Side-chain replacements in a nanobody against a bacterial ASCH domain-containing protein

The nanobody covers a surface of this bacterial ASCH domain-containing protein made mostly of helices and loops, where tryptophans and aliphatic side chains lie among charged and polar ones.

Target sequence: MKSRTYTGINIQWPISEEITSGRKTIETRTYALPEKFLNQEMLLIETPGKSQAFKSRIVAIIKFVSSTEYKSKTEFYKDVSKHLVDKNSPWAWKDKKKYGWGVKVIKTFSPPIEFKGKKGIVYTKNISVDHWN

Starting nanobody sequence: DVQLVESGGGLVQPGGSLRLSCAASESLSPGVYLAWYRQGPGEQRELVAVINNRGYQTYADSVKGRFTISRDNAKNMVYLLMSNLRPEDTAVYYCNRLFAGPWGQGTQVTVSS

Backbone model:
């Protein structure tokens, strides 16, 4: 069994499942994708949110392949089929810039891998995963 | 702005079924994520089921395979079909837009023999 070390990104369920299913191919943020993550394999860490109905878990290896600054509300909503954020979403276009991070799923884990994560962080460094079992 | 009113709760025996309904006061955008939550005695409200803006359904592990969320945008309705109910499903059930407030009064589901 071989293992690799990754940086993980926390994404709250059920948005994480939209990514692992392939339904969501653009992750939206209010800041550009950090250059160090471009085209790097990362772990998708699915977090439970306020309910704490489950512990955080590693559900996939993903790769962010682009970072696009949306120049207008119109441009943003042209991509609704990819980012799944519409005008009634909590993440709808408001006063701040929106960026689209193109995301590809490299591998999914079934079952998910248990992970003892920390709340209030977005990234976790140096996570070892055995993904050839 | 949009009010969501829950109904259809009640007392049911273990293994039974119930269908919860949620009526919106205005037309629900087809792009809105809609959700059912529940809050058991002394517990925090938890997300149970989500139907996204494309109609795809996502469920909490505790209810997967037993609950089905659906929406009827023409009738401004959201539904939760609950099957094979267990005592731990006893809770007040709420519908809402995903991650939104405020909350309605909810509808009580009690599973007891």
């Amino acid at each position: 069994m071989k293992s690799r070390t990754y940086t993980g990104i926390n994404i709250q369920w059920p948005i994480s499942e939209e990514i692992t299913s392939g339904r969501k191919t653009i992750e939206t943020r209010t800041y550009a994708l950090p250059e160090k993550f471009l085209n790097q394999e990362m772990l998708l860490i699915e977090t439970p949110g306020k309910s704490q109905a489950f512990k955080s878990r590693i559900v996939a290896i993903i790769k962010f392949v682009s970072s696009t600054e949306y120049k207008s509300k119109t441009e943003f909503y042209k991509d609704v089929s990819k980012h799944l954020v519409d005008k009634n979403s909590p993440w709808a276009w408001k006063d701040k810039k929106k960026y689209g991070w193109g995301v590809k799923v490299i591998k999914t884990f079934s079952p998910p891998i248990e992970f003892k994560g920390k709340k209030g962080i977005v990234y976790t460094k140096n996570i070892s995963v055995d993904h050839w079992n | 702005d949009v009010q969501l009113v829950e109904s259809g709760g009640g007392l049911v025996q273990p293994g039974g079924s119930l269908r919860l309904s949620c009526a919106a006061s205005e037309s629900l955008s087809p792009g809105v994520y809609l959700a059912w939550y529940r809050q058991g005695p002394g517990e925090q409200r938890e997300l149970v089921a989500v139907i996204n803006n494309r109609g795809y359904q996502t469920y909490a592990d505790s209810v997967k395979g037993r609950f089905t969320i659906s929406r009827d945008n023409a009738k401004n309705m959201v539904y939760l079909l609950m099957s094979n109910l267990r005592p731990e499903d006893t809770a007040v059930y709420y519908c809402n837009r995903l991650f939104a407030g405020p909350w309605g009064q909810g509808t009580q589901v009690t599973v007891s023999s």

Every structure and effect on binding here is a computed estimate, and none has been measured. Residues are numbered sequentially along each chain, not by an antibody scheme. Each round alters the running best, which at first is the starting nanobody.

Round 1. Are Pro30Asp in CDR1 and Phe99Arg in CDR3 together positive, negative or null for affinity? Prediction: Positive, most likely. Phe99 rests against the target's Gln12 and Trp91, whereas Arg99 only brushes these and Pro90. Pro30 grazes the target's Asp86, and Asp30 grazes Asn88 as well. Nearby, the binder's Val32 shifts from the target's Asn88 to Leu84 and Asp86, and its Tyr33 takes over from its Asn52 in leaning against the target's Glu18. Polar side chains may suit these partly polar patches, but neither replacement can be credited alone. Both are carried forward.

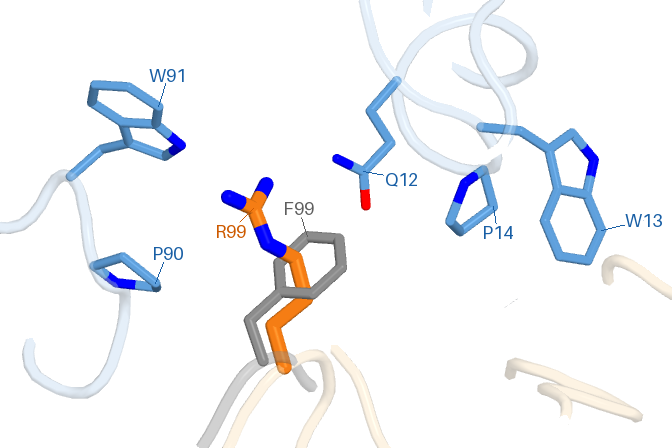
Phe99Arg beside the target's Gln12, Pro90 and Trp91, with the old side chain gray, the new one orange and target residues blue. Only one of the repeated predictions is pictured each time, with dashes for its possible hydrogen bonds; the description keeps to bonds found in a majority of the models.

Round 2. Is Thr58Ser in CDR2 affinity-enhancing, affinity-reducing or affinity-neutral? Prediction: Strongly affinity-reducing. Thr58 sits against the target's Trp13, Pro14 and Glu17, and with serine the nanobody cannot be placed reliably. Serine keeps the hydroxyl but lacks the methyl group, which probably fits against the tryptophan and proline rings. Thr58 stays.

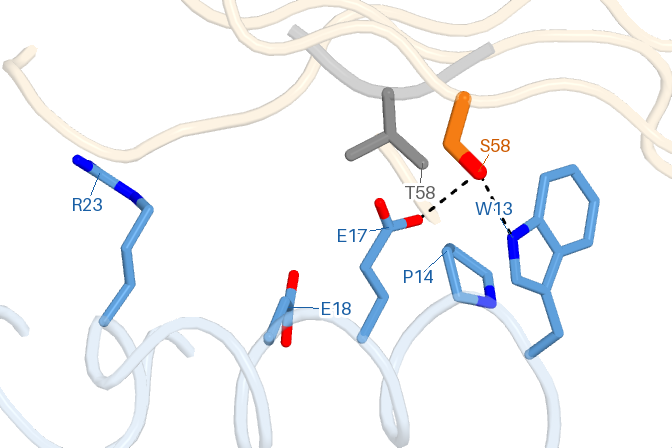
Thr58Ser beside the target's Trp13, Pro14 and Glu17.

Round 3. Tighter or looser binding after Gln57Pro in CDR2? Prediction: Tighter. Neither residue keeps a lasting contact with the target, so contacts do not explain the gain. Proline restricts the backbone and might steady its binder neighbours, Tyr56 and Thr58. Pro57 joins the running best.

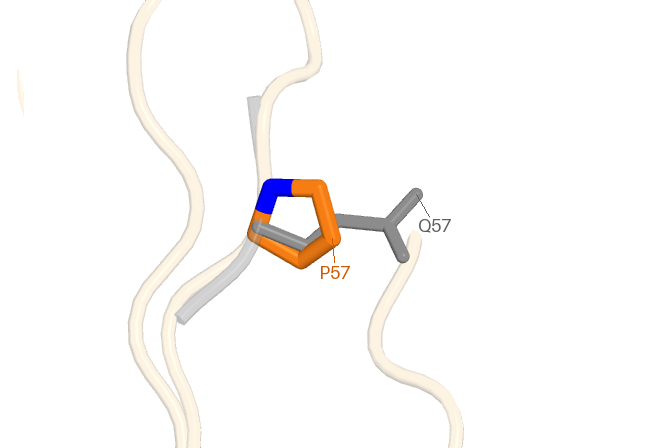
Gln57Pro, with no target residue near enough to be drawn.

Round 4. What's the verdict on Asp30Ser in CDR1 with Arg97Gly in CDR3? Prediction: Unfavourable, with much weaker binding. Asp30 only skims the target's Asp86, while Arg97 lies against its Asn88. The variant has no dependable modelled position. Glycine removes the arginine side chain and may loosen CDR3, though the two effects cannot be separated. Neither replacement is kept.

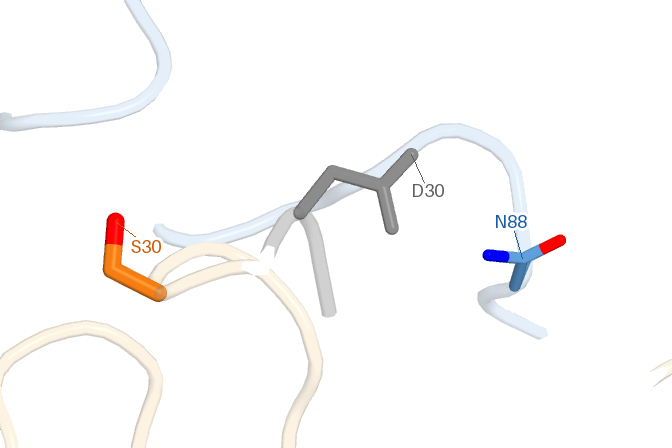
Asp30Ser near the target's Asn88, with the variant overlaid on the earlier design's pose.

Round 5. Is binding to the target lower or higher after Tyr33Phe in CDR1? Prediction: Much lower. Tyr33 nestles against the target's Ile15, Glu18 and Leu84, and with phenylalanine no convincing complex emerges. Only the hydroxyl is removed, and it makes no hydrogen bond to the target in this running best, so the contacts leave the size of the loss unexplained. Tyr33 stays.

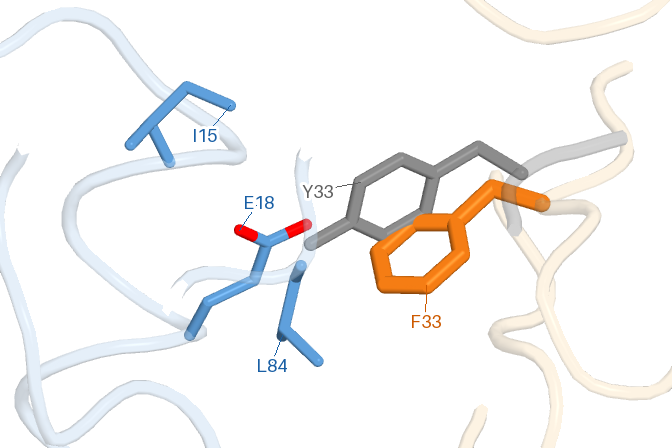
Tyr33Phe among the target's Ile15, Glu18 and Leu84.

Round 6. How does Leu98Ser in CDR3 change affinity for the target? Prediction: Probably lowers it sharply. Leu98 covers the target's Pro14, while the serine variant finds no clear seat. A small polar side chain presumably cannot replace leucine's nonpolar contact with the proline ring. The replacement is dropped.

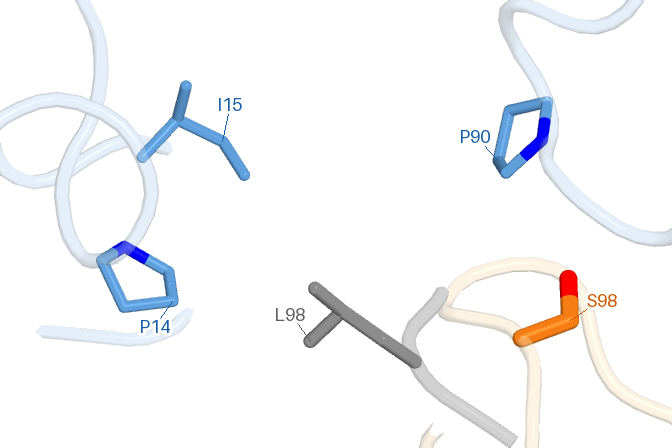
Leu98Ser near the target's Pro14, Ile15 and Pro90, overlaid on the earlier design's pose.

Round 7. Does Asn52Ser in CDR2 rate as positive, negative or null for affinity? Prediction: Strongly negative, most likely. Asn52 donates a hydrogen bond to the target's Glu18, whereas serine, probably too short, holds no stable contact. The binder's Val32 and Tyr33 also leave the target's Leu84, and Val32 loses its backbone hydrogen bond to the target's Asp86. New hydrogen bonds from the binder's Tyr33 and Asn53 to the target's Glu18 and Asp86, respectively, apparently do not compensate. Asn52 stays.

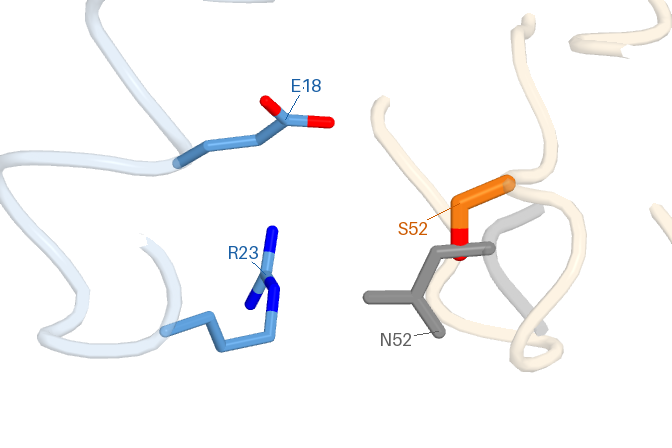
Asn52Ser beside the target's Glu18 and Arg23.

Round 8. Is Tyr33Asn in CDR1 with Asn52Lys in CDR2 affinity-enhancing, affinity-reducing or affinity-neutral? Prediction: Affinity-reducing, by a wide margin. Both original residues meet the target's Glu18, and the variant's placement is uncertain. Lysine could in principle pair with glutamate, but it may be too long here, while asparagine gives up the ring that lies against the target's Ile15 and Leu84. Either could be responsible, and both are discarded.

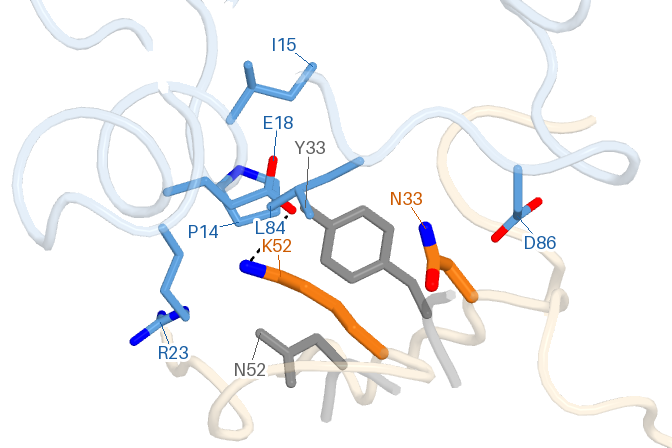
Tyr33Asn and Asn52Lys near the target's Ile15, Glu18 and Leu84.

Round 9. Tighter or looser binding after Leu98Arg in CDR3? Prediction: Far looser. Leucine's contact with the target's Pro14 again gives way to a complex that cannot be modelled with confidence. Since small serine and long arginine both fare badly, the site seems to need nonpolar character and a fitting shape. Leu98 stays.

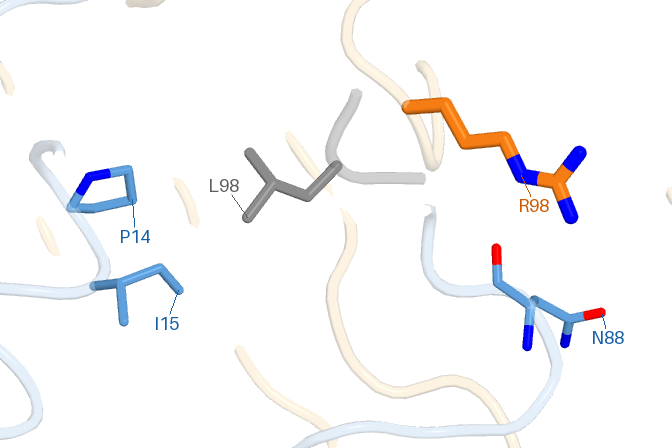
Leu98Arg near the target's Pro14, Ile15 and Asn88, overlaid on the earlier design's pose.

Round 10. What's the verdict on Gly31Met in CDR1? Prediction: Favourable, with improved binding. Methionine, like glycine, only grazes the target's Asp86. Elsewhere, the binder's Tyr33 gains a hydrogen bond to the target's Glu18, and its Arg99 loses contact with the target's Pro90. The benefit may be indirect, with a less flexible backbone settling CDR1. Met31 is carried forward.

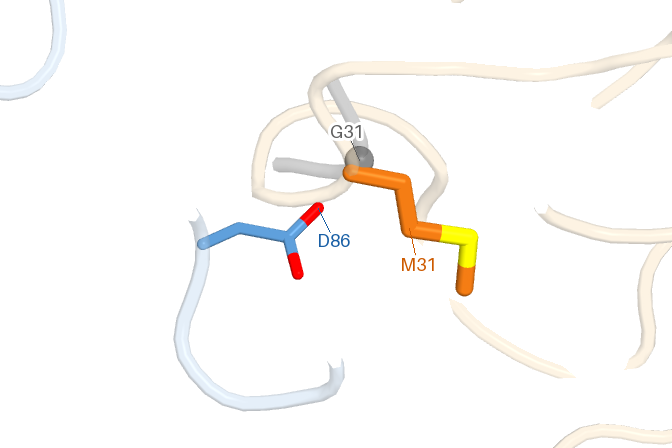
Gly31Met beside the target's Asp86.

Round 11. Is binding lower or higher after Tyr33Leu in CDR1 with Arg97Ser in CDR3? Prediction: Lower. Leu33 merely skims the target's Ile15, Glu18, Leu84 and Asp86, without tyrosine's close fit or hydrogen bond. Arg97 lies against the target's Asn88 and hydrogen-bonds to it, but Ser97 scarcely reaches it. The binder's Arg99 also loses a hydrogen bond to the target's Gln12. Both smaller side chains plausibly thin the interface, and neither is kept.

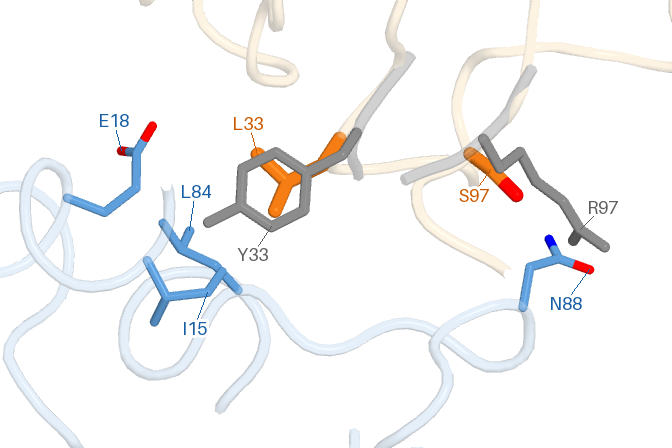
Tyr33Leu and Arg97Ser with the target's Ile15, Glu18, Leu84 and Asn88.

Round 12. How do Met31His in CDR1 and Tyr59Met in CDR2 change affinity? Prediction: They probably leave it unchanged. His31 settles against the target's Asn88 instead of brushing Asp86, while the binder's Arg97 loses its close fit there, so one contact may offset the other. Either residue at position 59 only grazes the target's Trp13. The running best stands.

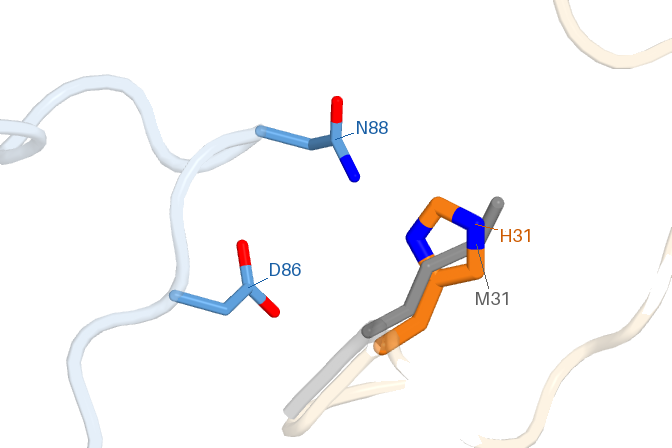
Met31His beside the target's Asp86 and Asn88.

Round 13. Is Tyr33Phe in CDR1, now alongside Met31, positive, negative or null for affinity? Prediction: Null, most likely. Phe33 keeps the contacts with the target's Ile15, Glu18 and Leu84 and loses only the hydrogen bond to Glu18, suggesting that the ring matters more than the hydroxyl here. The same replacement is very costly in round 5, and the backgrounds differ only by Gly31Met, which may make the loop more tolerant. With no gain, Tyr33 stays.

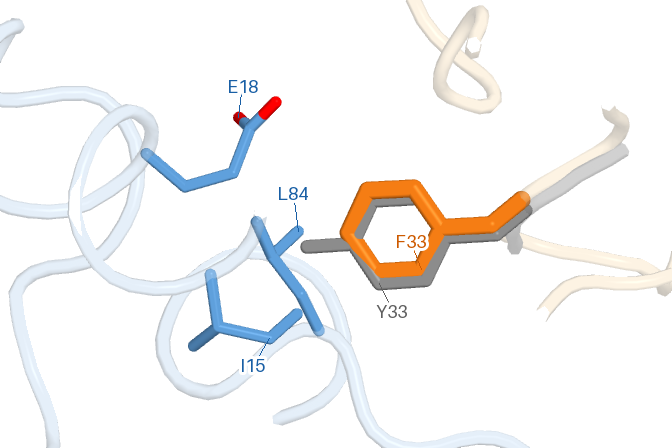
Tyr33Phe beside the target's Ile15, Glu18 and Leu84.

Round 14. Is Tyr56His in CDR2 affinity-enhancing, affinity-reducing or affinity-neutral? Prediction: Affinity-neutral. Both rings rest against the target's Arg23, and in the variant the binder's Leu98 also reaches the target's Trp91. Either flat ring seems an adequate partner for the arginine. Tyr56 is retained.

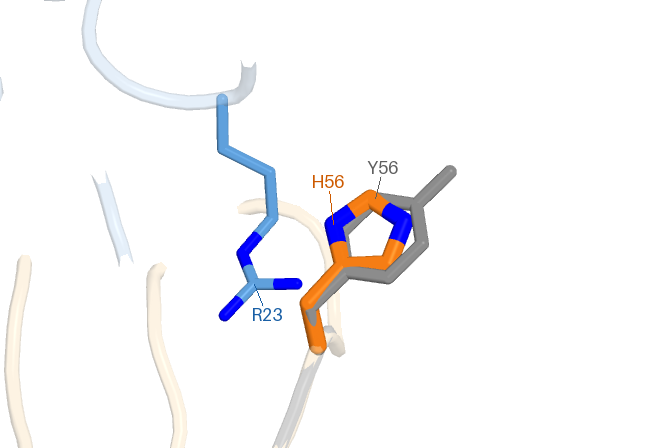
Tyr56His beside the target's Arg23.

Round 15. Tighter or looser binding after Asn52His in CDR2? Prediction: Much looser. Histidine leans against the target's Leu84 and gives up asparagine's hydrogen bond to Glu18. Like serine, it can donate a hydrogen bond, so asparagine's reach and geometry are probably what count. The replacement is dropped.

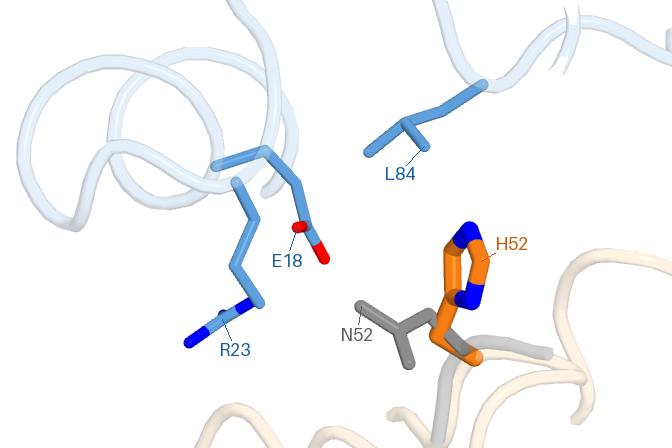
Asn52His near the target's Glu18, Arg23 and Leu84.

Round 16. What's the verdict on Met31Phe in CDR1 with Tyr56His in CDR2? Prediction: Neutral, with binding about the same. Phe31 trades a glancing contact with the target's Asp86 for a closer one with Asn88, and His56 meets the target's Arg23 as tyrosine does. Since Tyr56His alone is also predicted to be neutral, the ring at position 31 appears to add little. Neither is adopted.

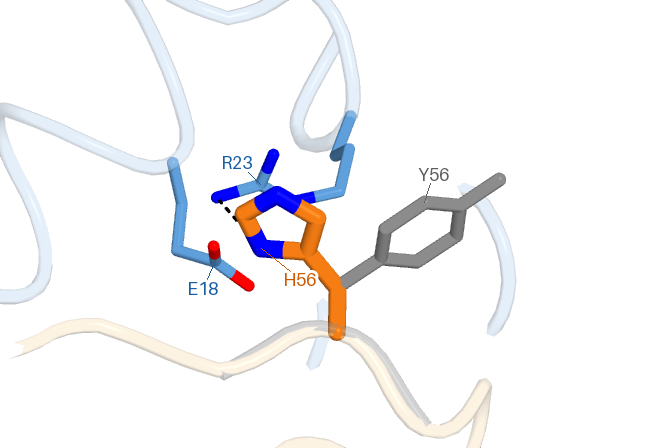
Tyr56His near the target's Glu18 and Arg23.

Round 17. Is binding lower or higher after Tyr59Leu in CDR2? Prediction: Neither; essentially the same. Both side chains only brush the target's Trp13, and a new contact between the binder's Leu98 and the target's Trp91 brings no evident benefit. Position 59 seems peripheral, which also fits its tolerance of methionine. Tyr59 stays.

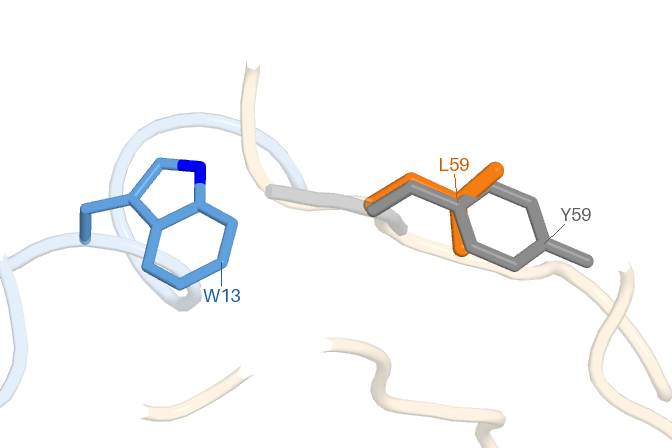
Tyr59Leu beside the target's Trp13.

The best design overall comes from round 10 and carries Pro30Asp, Gly31Met, Gln57Pro and Phe99Arg. It is predicted to bind far better than the starting nanobody, and its interface is modelled with confidence.

Final nanobody sequence: DVQLVESGGGLVQPGGSLRLSCAASESLSDMVYLAWYRQGPGEQRELVAVINNRGYPTYADSVKGRFTISRDNAKNMVYLLMSNLRPEDTAVYYCNRLRAGPWGQGTQVTVSS

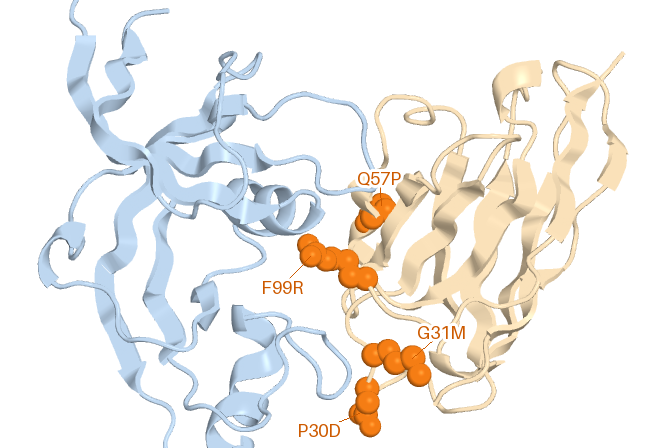
The whole final complex, with the target pale blue, the binder pale orange and the side chains that differ from the start as orange spheres.

What does this target want from a binder? The predictions favour close nonpolar contact around the target's Trp13 and Pro14, with threonine at binder position 58 and leucine at 98, accompanied by the untested Leu47 and Val50. They favour asparagine at 52 to hydrogen-bond with the target's Glu18, and an aromatic ring at 33 against its Ile15, Glu18 and Leu84. Tyrosine is the safer ring, since phenylalanine is tolerated with Met31 but not with Gly31.

Around this core, the binder's Val32 backbone, Arg97 and Arg99 make modelled hydrogen bonds to the target's Asp86, Asn88 and Gln12, respectively, though no round isolates their worth. Proline at 57 and methionine at 31 are favoured despite little direct contact, perhaps through loop shape. Position 56 accepts tyrosine or histidine, and 31 and 59 accept several sizeable side chains. The predictions argue against trimming Thr58 to serine, making position 98 polar or charged, resizing Asn52, or shrinking Tyr33 and Arg97 together.